The target is an unannotated protein from Actinomycetes.

Target sequence: MALGIIGSPELLFLDEPTTGFDPEARRSFWELIRTLKSEGTTILLTTHYLDEAQELADRVGVINNGKIIEIATPATLGGRNNAPAKVMWLENGISKELLTSNPTDEVIKLSKQFNGPIPELQVLRPNLEEIYLRMIGELK

Starting minibinder: GRIMKVDKETFKKLAERNKDFPLKDGDIFAFIYNPDNPEDEKEVFLNLIEMALEILEEIEEEEQ

Structure prediction before any mutation:
Amino acid sequence: MALGIIGSPELLFLDEPTTGFDPEARRSFWELIRTLKSEGTTILLTTHYLDEAQELADRVGVINNGKIIEIATPATLGGRNNAPAKVMWLENGISKELLTSNPTDEVIKLSKQFNGPIPELQVLRPNLEEIYLRMIGELK
Amino acid sequence: GRIMKVDKETFKKLAERNKDFPLKDGDIFAFIYNPDNPEDEKEVFLNLIEMALEILEEIEEEEQ
């Protein structure tokens, strides 16, 4: 991908700028974009890579069925900031999970069941991709 | 990937003229779409073209 940046542009439009990049090249490009932003450049980009939007964007606009259905920050898109957390762990070799609005309480309850660390404990908020898929009807 | 450069003065005029436009000075704004859905890919291109045309229209008005 040839990306011509000459001088310090005031507004930069980028259409799928990292398509075809290997992972290292993508991350190097992300650092360049962050540098341009810190120098005062305004940037509009399109992407279908949700990690790219999450890493770079101050705000995202979601297009679905030919329409912009929501404009939000990555943190608030689709109610992400209020989504229940998923608590996951192993219990007798069996994967367990639950959704909770209070993961601290659930982890405290779980800790009482185990002598020592809770096996493979994870507390996860939905990432931007999970929220996006819910919004367009591809994930429940 | 396509690139278009617009100076800040022209950008500010475009933002003032089109108050529904989501860009703010110093922001990174990302359109997210499903590349396997041709209608969504088309909508992304139409939004980019509309913005480009608005930028060109603003430049022409300044030259008058």

Nothing here was measured: every structure and every effect on binding is a computed prediction.

## Round 1

When Phe11His, Ile28Met and Asn34Arg are applied to the starting binder, contact with the target should weaken. Originally, Phe11 in helix 1 rests on target Leu11 and Thr42, Ile28 in strand 2 lies against target Ile43, Leu56 and Ala57, and loop residue Asn34 makes a backbone hydrogen bond to target Tyr132. The mutant cannot be placed confidently, so there are no new contacts to interpret.

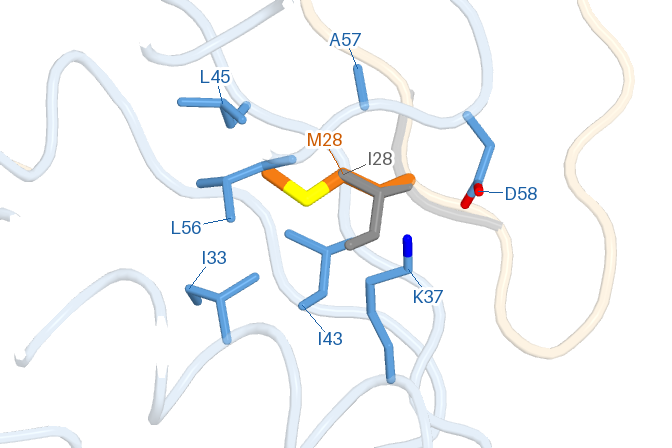
Ile28Met near target Ile43, Leu56 and Ala57, with the old side chain gray, the new one orange and target residues blue. The close-ups each come from a single predicted structure, whose polar contacts are dashed; the discussion ignores those that don't recur across predictions.

## Round 2

Lys5Gln, Gly26Glu and Phe45Leu in the binder are expected to leave affinity roughly intact. In strand 1, Gln5 keeps target Pro9 and adds Ile5 and Leu12. Loop residue Glu26 retains the backbone bond to target Thr42 and reaches Gly40. Leu45 in helix 2 only grazes target Asp15, where phenylalanine had no consistent partner. The starting design remains the running best.

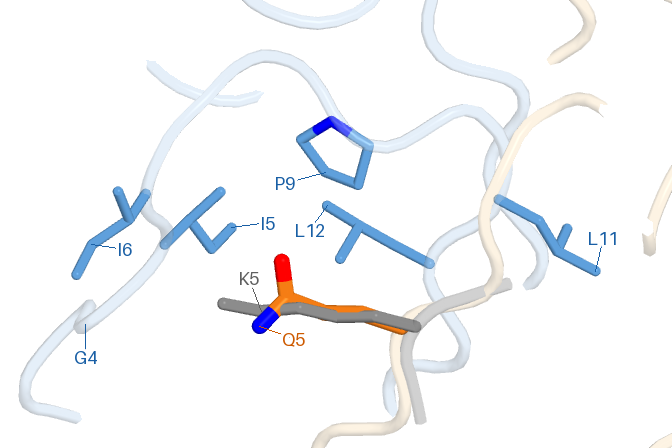
Lys5Gln beside target Ile5, Pro9 and Leu12.

## Round 3

If the binder is edited by Ala30Val, Phe31Leu and Leu46Tyr, it is predicted to bind much more strongly. Positions 30 and 31 lie in strand 2, whose backbone bonds to a target strand on either side. Val30 extends alanine's contact with target Leu45 to Ala53 and Ala57, plausibly filling spare hydrophobic space. Leu31 keeps phenylalanine's partners and adds target Gly61. In helix 2, Tyr46 hydrogen-bonds to target Asp15, which leucine's side chain cannot do. All three carry forward, their individual shares unknown.

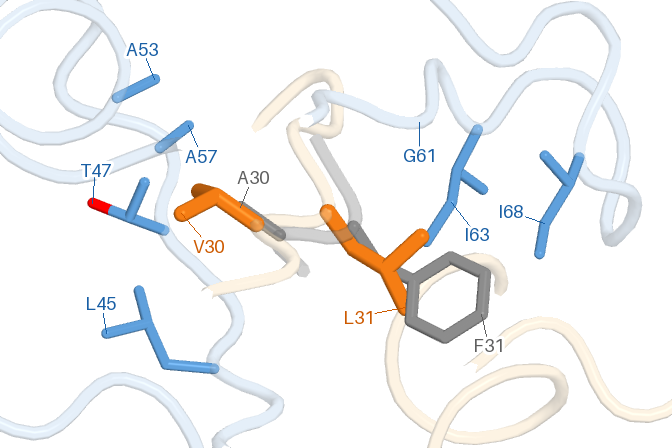
Phe31Leu and Ala30Val among target Leu45, Ala53, Ala57, Gly61 and Ile63.

## Round 4

Per the model, binding after Lys24Glu, Phe29Leu and Leu56Glu moves upward relative to the running best. Loop residue Lys24 sat by target Arg59, so glutamate may relieve repulsion, although it makes only glancing contact here. Leu29 keeps the strand's backbone bonds but gives up target Gly61 and Ile71. Position 56 in helix 2 has no consistent target contact either way. No single mutation can be credited, and all three are kept.

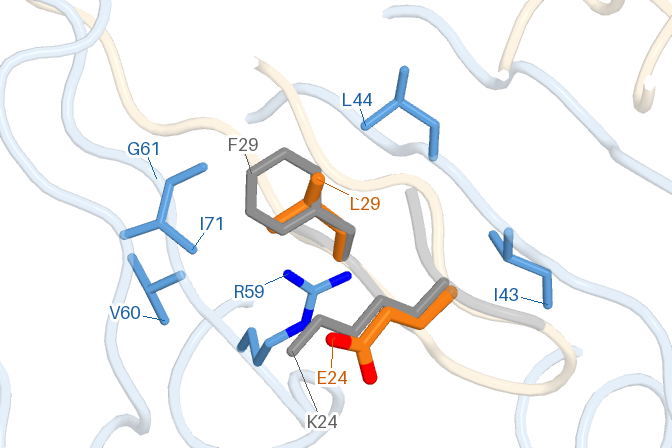
Phe29Leu and Lys24Glu with target Leu44, Arg59, Val60 and Ile71.

## Round 5

The predicted binding call for Ile28Thr is essentially no change. The smaller, more polar threonine loses target Ile33, Leu56 and Ala57, but keeps Lys37, Ile43 and the backbone bonds to Asp58 and Arg59. Those hydrophobic contacts therefore look dispensable. The running best keeps isoleucine.

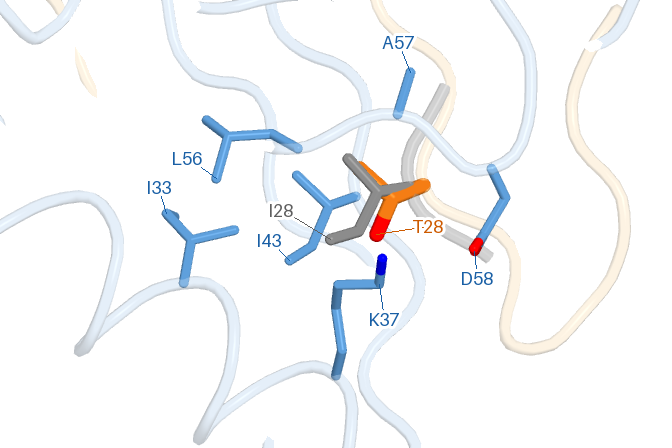
Ile28Thr near target Ile33, Lys37, Ile43 and Leu56.

## Round 6

With Leu14Arg, Asp27Glu and Asp40Glu applied, the modelled hold on the target weakens. In helix 1, Arg14 loses leucine's hydrophobic contact with target Phe13. Loop residue Glu27 preserves the salt bridge to target Arg59, while Glu40 in helix 2 keeps only one of two hydrogen bonds to the target's Asn65–Gly66 loop. Binder Arg2, Met4 and Val6 also lose backbone bonds to the target, so a loosened strand 1 may contribute. The set is dropped.

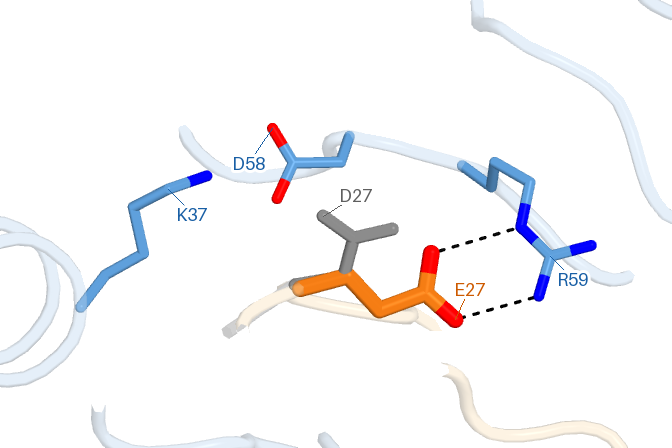
Asp27Glu beside target Lys37, Asp58 and Arg59.

## Round 7

Phe21Val in the binder is expected to raise affinity for the target. This loop residue touches target Leu44 and Ile68 both before and after, and binder Gly26 actually loses a backbone bond to target Lys37. A smaller hydrophobic side chain might sit more comfortably, but the contacts don't explain the gain. Val21 joins the running best.

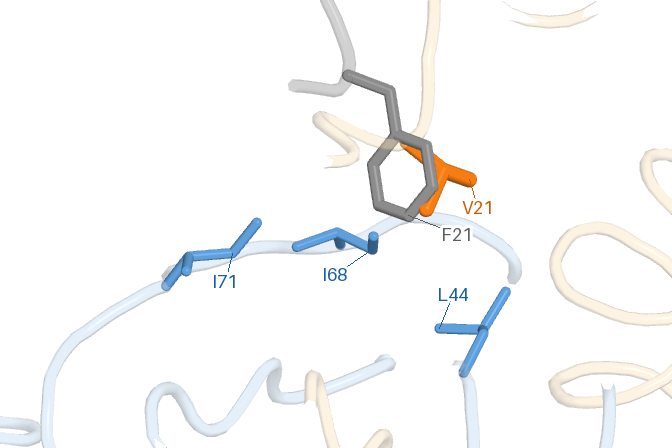
Phe21Val against target Leu44, Ile68 and Ile71.

## Round 8

Edited by Lys8Arg, Leu31Val and Glu43Pro, the binder is predicted to bind less strongly. Arg8 in helix 1 gains a salt bridge to target Glu10. However, the shorter Val31 loses target Leu44, Thr46 and Gly61, keeping Ile63 and its backbone bonds. Pro43 only brushes target Gly66, where glutamate made firmer contact, and could distort helix 2. Either change might outweigh the new charge pair, and none is kept.

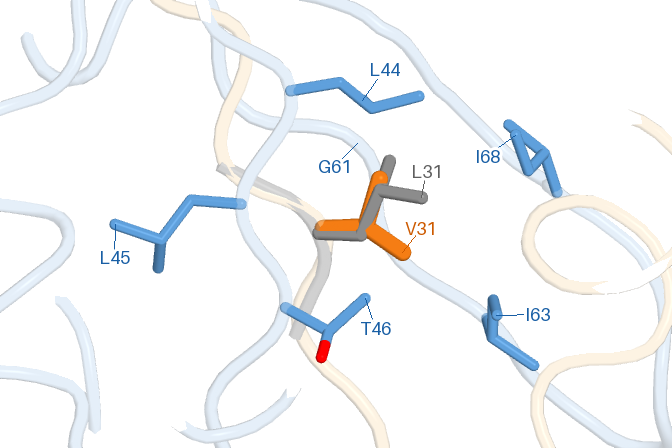
Leu31Val among target Leu44, Thr46, Gly61 and Ile63.

## Round 9

Per the model, Asp20Phe, Val30Ile and Glu41Gly move binding downward from the running best. Loop position 20 hardly reaches target Ile68 with either side chain. Ile30 keeps valine's partners and adds target Leu56. In helix 2, Gly41 loses glutamate's hydrogen bond and packing with target Thr46. That is the clearest local cost, though this round cannot isolate it. The running best stands.

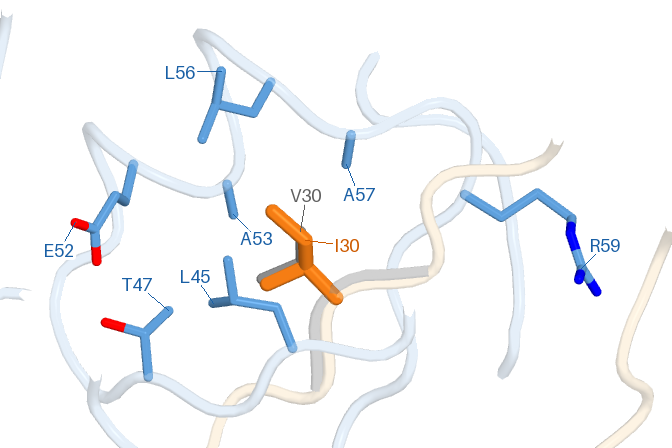
Val30Ile near target Leu45, Ala53, Leu56 and Ala57.

## Round 10

For Tyr33Phe, the computed binding call is about even. Removing the hydroxyl at this end of strand 2 costs a hydrogen bond to target Glu16. The ring still lies against target Glu16, Thr46 and Ile63, and the residue gains packing and a backbone bond with Thr47. The hydroxyl seems optional, though tyrosine stays.

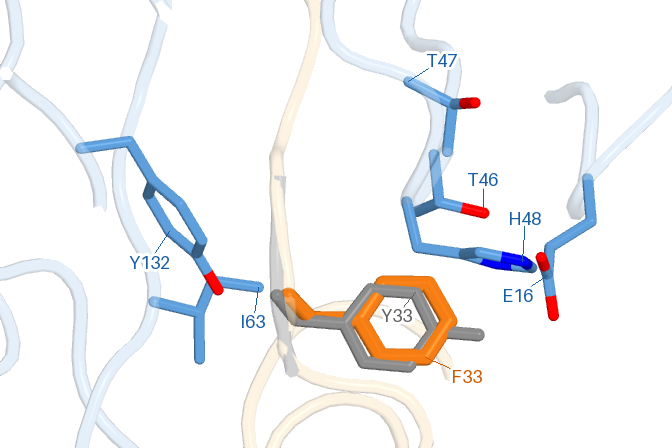
Tyr33Phe beside target Glu16, Thr46, Thr47 and Ile63.

## Round 11

When Glu41Gly is applied alone, contact with the target should weaken. Glutamate sits near the like-charged target Asp15, but it also hydrogen-bonds to and leans on Thr46; glycine merely skims Ile63. Losing that anchor, perhaps along with some helix stability, apparently costs more than removing the repulsion saves. This mutation could account for round 9 by itself. Glu41 stays.

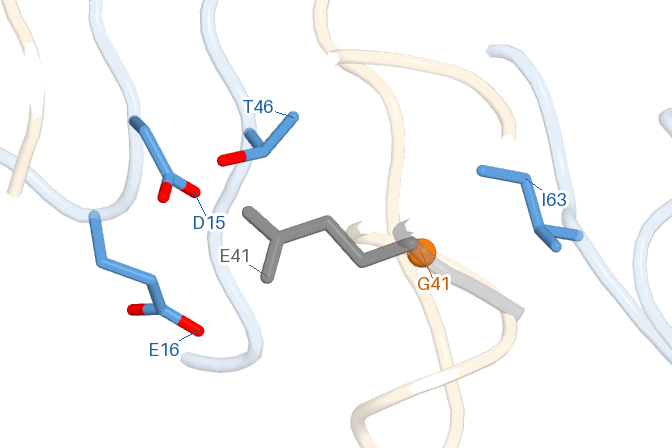
Glu41Gly near target Asp15, Thr46 and Ile63.

## Round 12

Val30Trp, Glu43Gln and Leu48Ile in the binder are expected to lower affinity sharply. Trp30 adds target Thr47, Glu52 and Leu56 to valine's contacts, but neighboring binder Ile28 loses target Ile33 and Leu56. In helix 2, Gln43 lets go of target Gly66, while Ile48 stays on Phe13. My inference is that tryptophan crowds a site suited to something smaller, although it is not tested alone. All three are discarded.

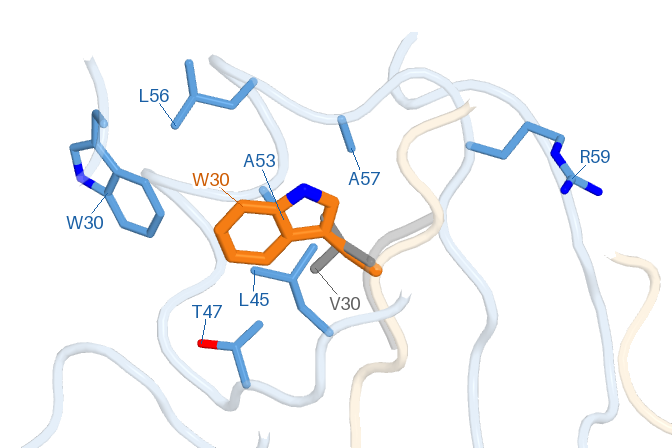
Val30Trp among target Leu45, Thr47, Ala53 and Leu56.

## Round 13

If the binder takes Ile3Trp, Asp7Arg and Glu24Ser, it is predicted to bind about as strongly. In strand 1, Trp3 trades isoleucine's packing on target Leu14 for light contact along Leu12 to Leu14. Loop residue Arg7 loses a marginal contact with target Glu10. Ser24 gives up the salt bridge that Glu24 makes with target Arg59 in the running best, suggesting that this pair is not essential. Nothing carries forward.

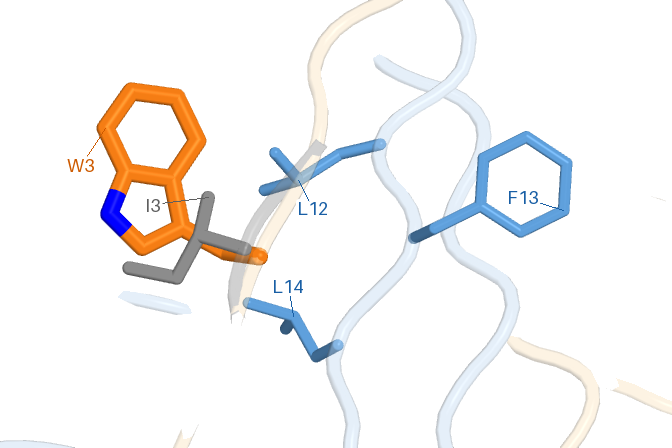
Ile3Trp beside target Leu12, Phe13 and Leu14.

## Round 14

Per the model, binding after Glu63Pro moves neither up nor down appreciably. Proline usually disrupts helices, but this position is at the far end of helix 2, and neither residue has a lasting target contact. The running best is unchanged.

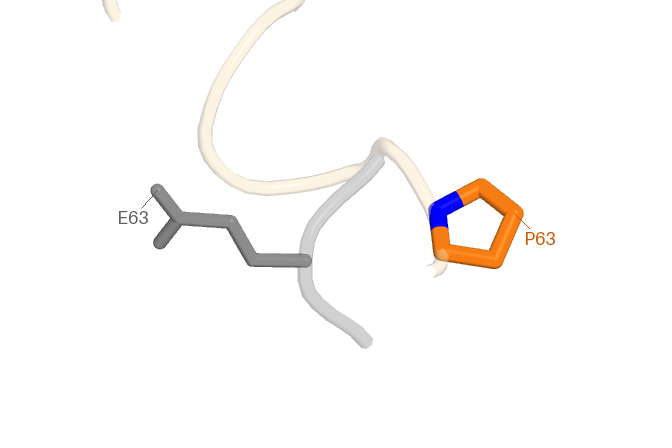
Glu63Pro with the old binder overlaid on the new pose and no target residue close enough to draw.

## Round 15

The predicted binding call for Leu29Phe is little or no change. The restored ring regains target Gly61 and Ile71, while binder Val21 loses target Leu44 and Ile68, possibly an even trade. Either hydrophobic residue seems to serve, which hints that round 4 owed more to its other mutations. Leu29 stays.

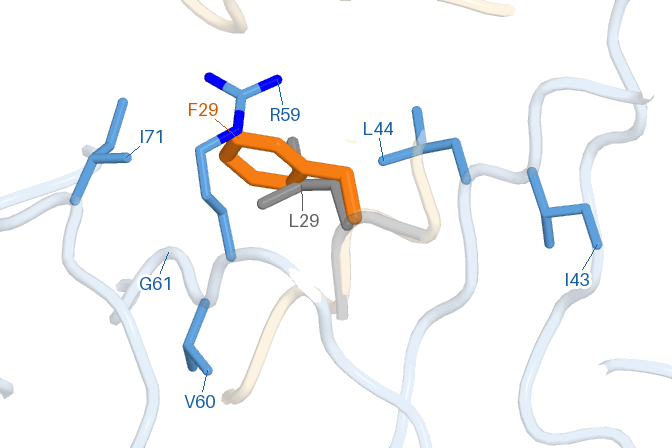
Leu29Phe among target Leu44, Val60, Gly61 and Ile71.

## Round 16

When Asp7Leu, Glu41Met and Glu63Gln are applied, the modelled interaction weakens. Leu7 picks up target Leu11, and Gln63 remains off the interface. Met41 rests on target Thr46 and Ile63 but, like glycine, lacks glutamate's hydrogen bond. Binder Arg2 and Met4 also lose their backbone bonds to target Asp15 and Phe13. Either loss could be responsible, and the set is dropped.

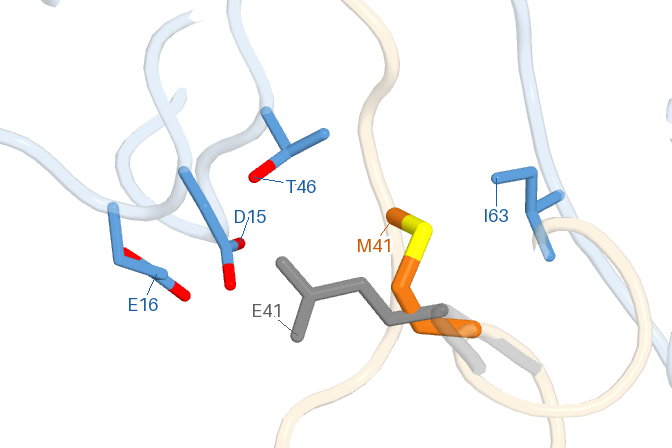
Glu41Met near target Asp15, Thr46 and Ile63.

## Round 17

Lys8Arg, Phe11Met and Leu48Trp in the binder are expected to reduce affinity. This time Arg8 moves from target Glu10 to Pro9, without a salt bridge. Met11 keeps target Leu11 and Thr42 but loses Glu10. Trp48 spreads from target Phe13 onto Leu44 and Ile68, the very residues binder Val21 loses, so it may be displacing existing packing. None is kept.

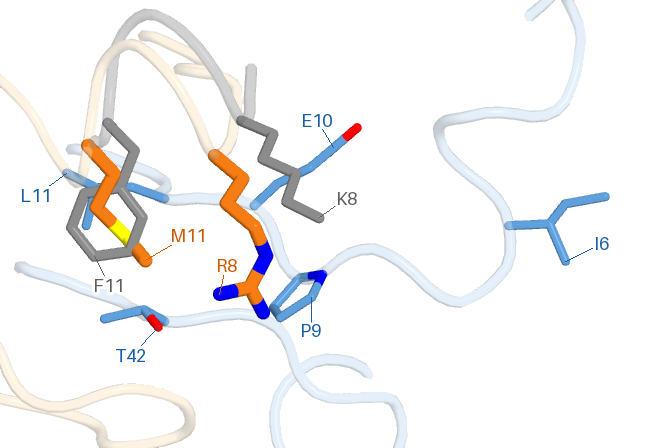
Phe11Met and Lys8Arg with target Pro9, Glu10, Leu11 and Thr42.

## Round 18

With Asp20Tyr, Leu23Phe and Leu31Ile, the binder is predicted to hold the target less strongly. Tyr20 remains at the fringe of target Ile68. Loop residue Phe23 settles onto target Leu11, Phe13 and Leu44, where leucine made little contact, and Ile31 keeps all of Leu31's partners. Binder Val21 again loses its packing, but that also happens in neutral round 15, so the contacts give no clear explanation. The running best stands.

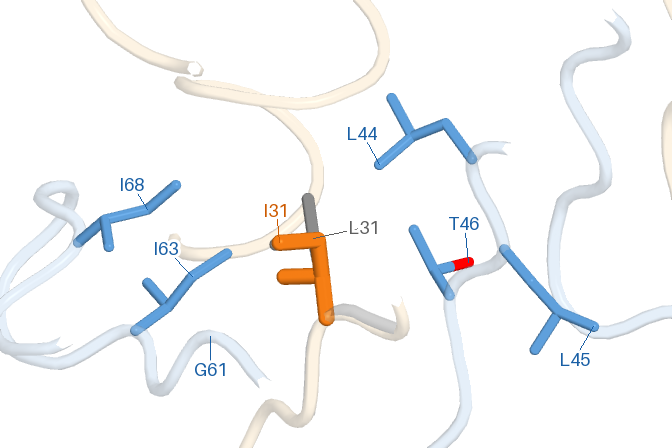
Leu31Ile among target Leu44, Thr46, Gly61 and Ile63.

## Round 19

Per the model, Lys5Phe leaves binding about level with the running best. The ring packs against target Gly4, Pro9 and Leu12, where lysine made only slight contact. As with glutamine in round 2, extra contact at this strand 1 position brings no evident benefit, so lysine stays.

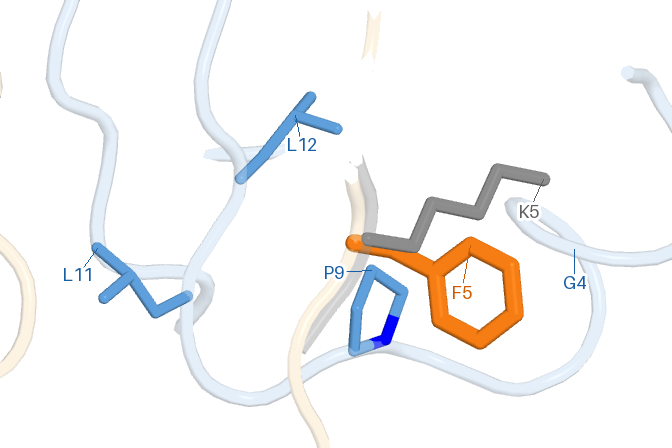
Lys5Phe beside target Gly4, Pro9 and Leu12.

## What the target wants

The best design comes from round 7 and carries Phe21Val, Lys24Glu, Phe29Leu, Ala30Val, Phe31Leu, Leu46Tyr and Leu56Glu. It has a confidently modelled interface and is predicted to bind far better than the start.

Final sequence: GRIMKVDKETFKKLAERNKDVPLEDGDILVLIYNPDNPEDEKEVFYNLIEMALEIEEEIEEEEQ

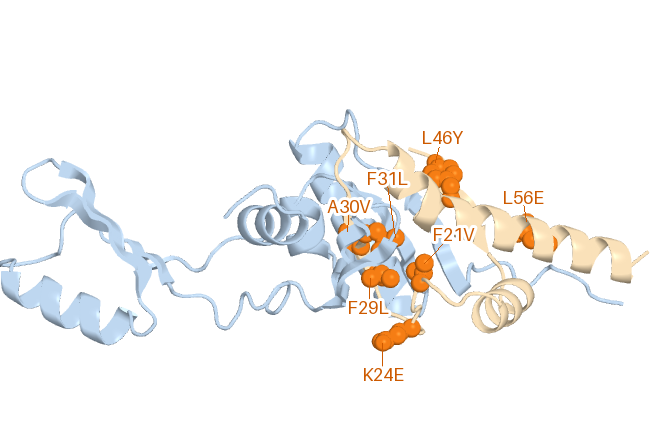
The final complex, with the target pale blue, the binder pale orange and side chains that differ from the start as orange spheres.

The predictions favor a binder that pairs its backbone with the target's strands. Binder residues 27 to 32 run between target Ile43–Thr47 and Asp58–Ile63, while residues 2, 4 and 6 pair along target Glu10–Asp15.

Around that framework, they favor modest hydrophobic side chains: valine at binder position 21, leucine or phenylalanine at 29, and valine at 30 with leucine at 31. Helix 2 appears to want hydrogen-bonding partners, with Glu41 for target Thr46 and Tyr46 for target Asp15. Only the preferences at 21, 29 and 41 rest on single mutations. Binder positions 5, 28, 33 and 63 tolerate the single substitutions tried.

The clearest thing to avoid is stripping the side chain from binder Glu41. Tryptophan at 30 or 48, valine or isoleucine at 31, and replacements for Phe11 are also suspect, though they appear only in combinations. Be wary of adding bulk just to touch more of the target, since the predictions repeatedly leave it unrewarded.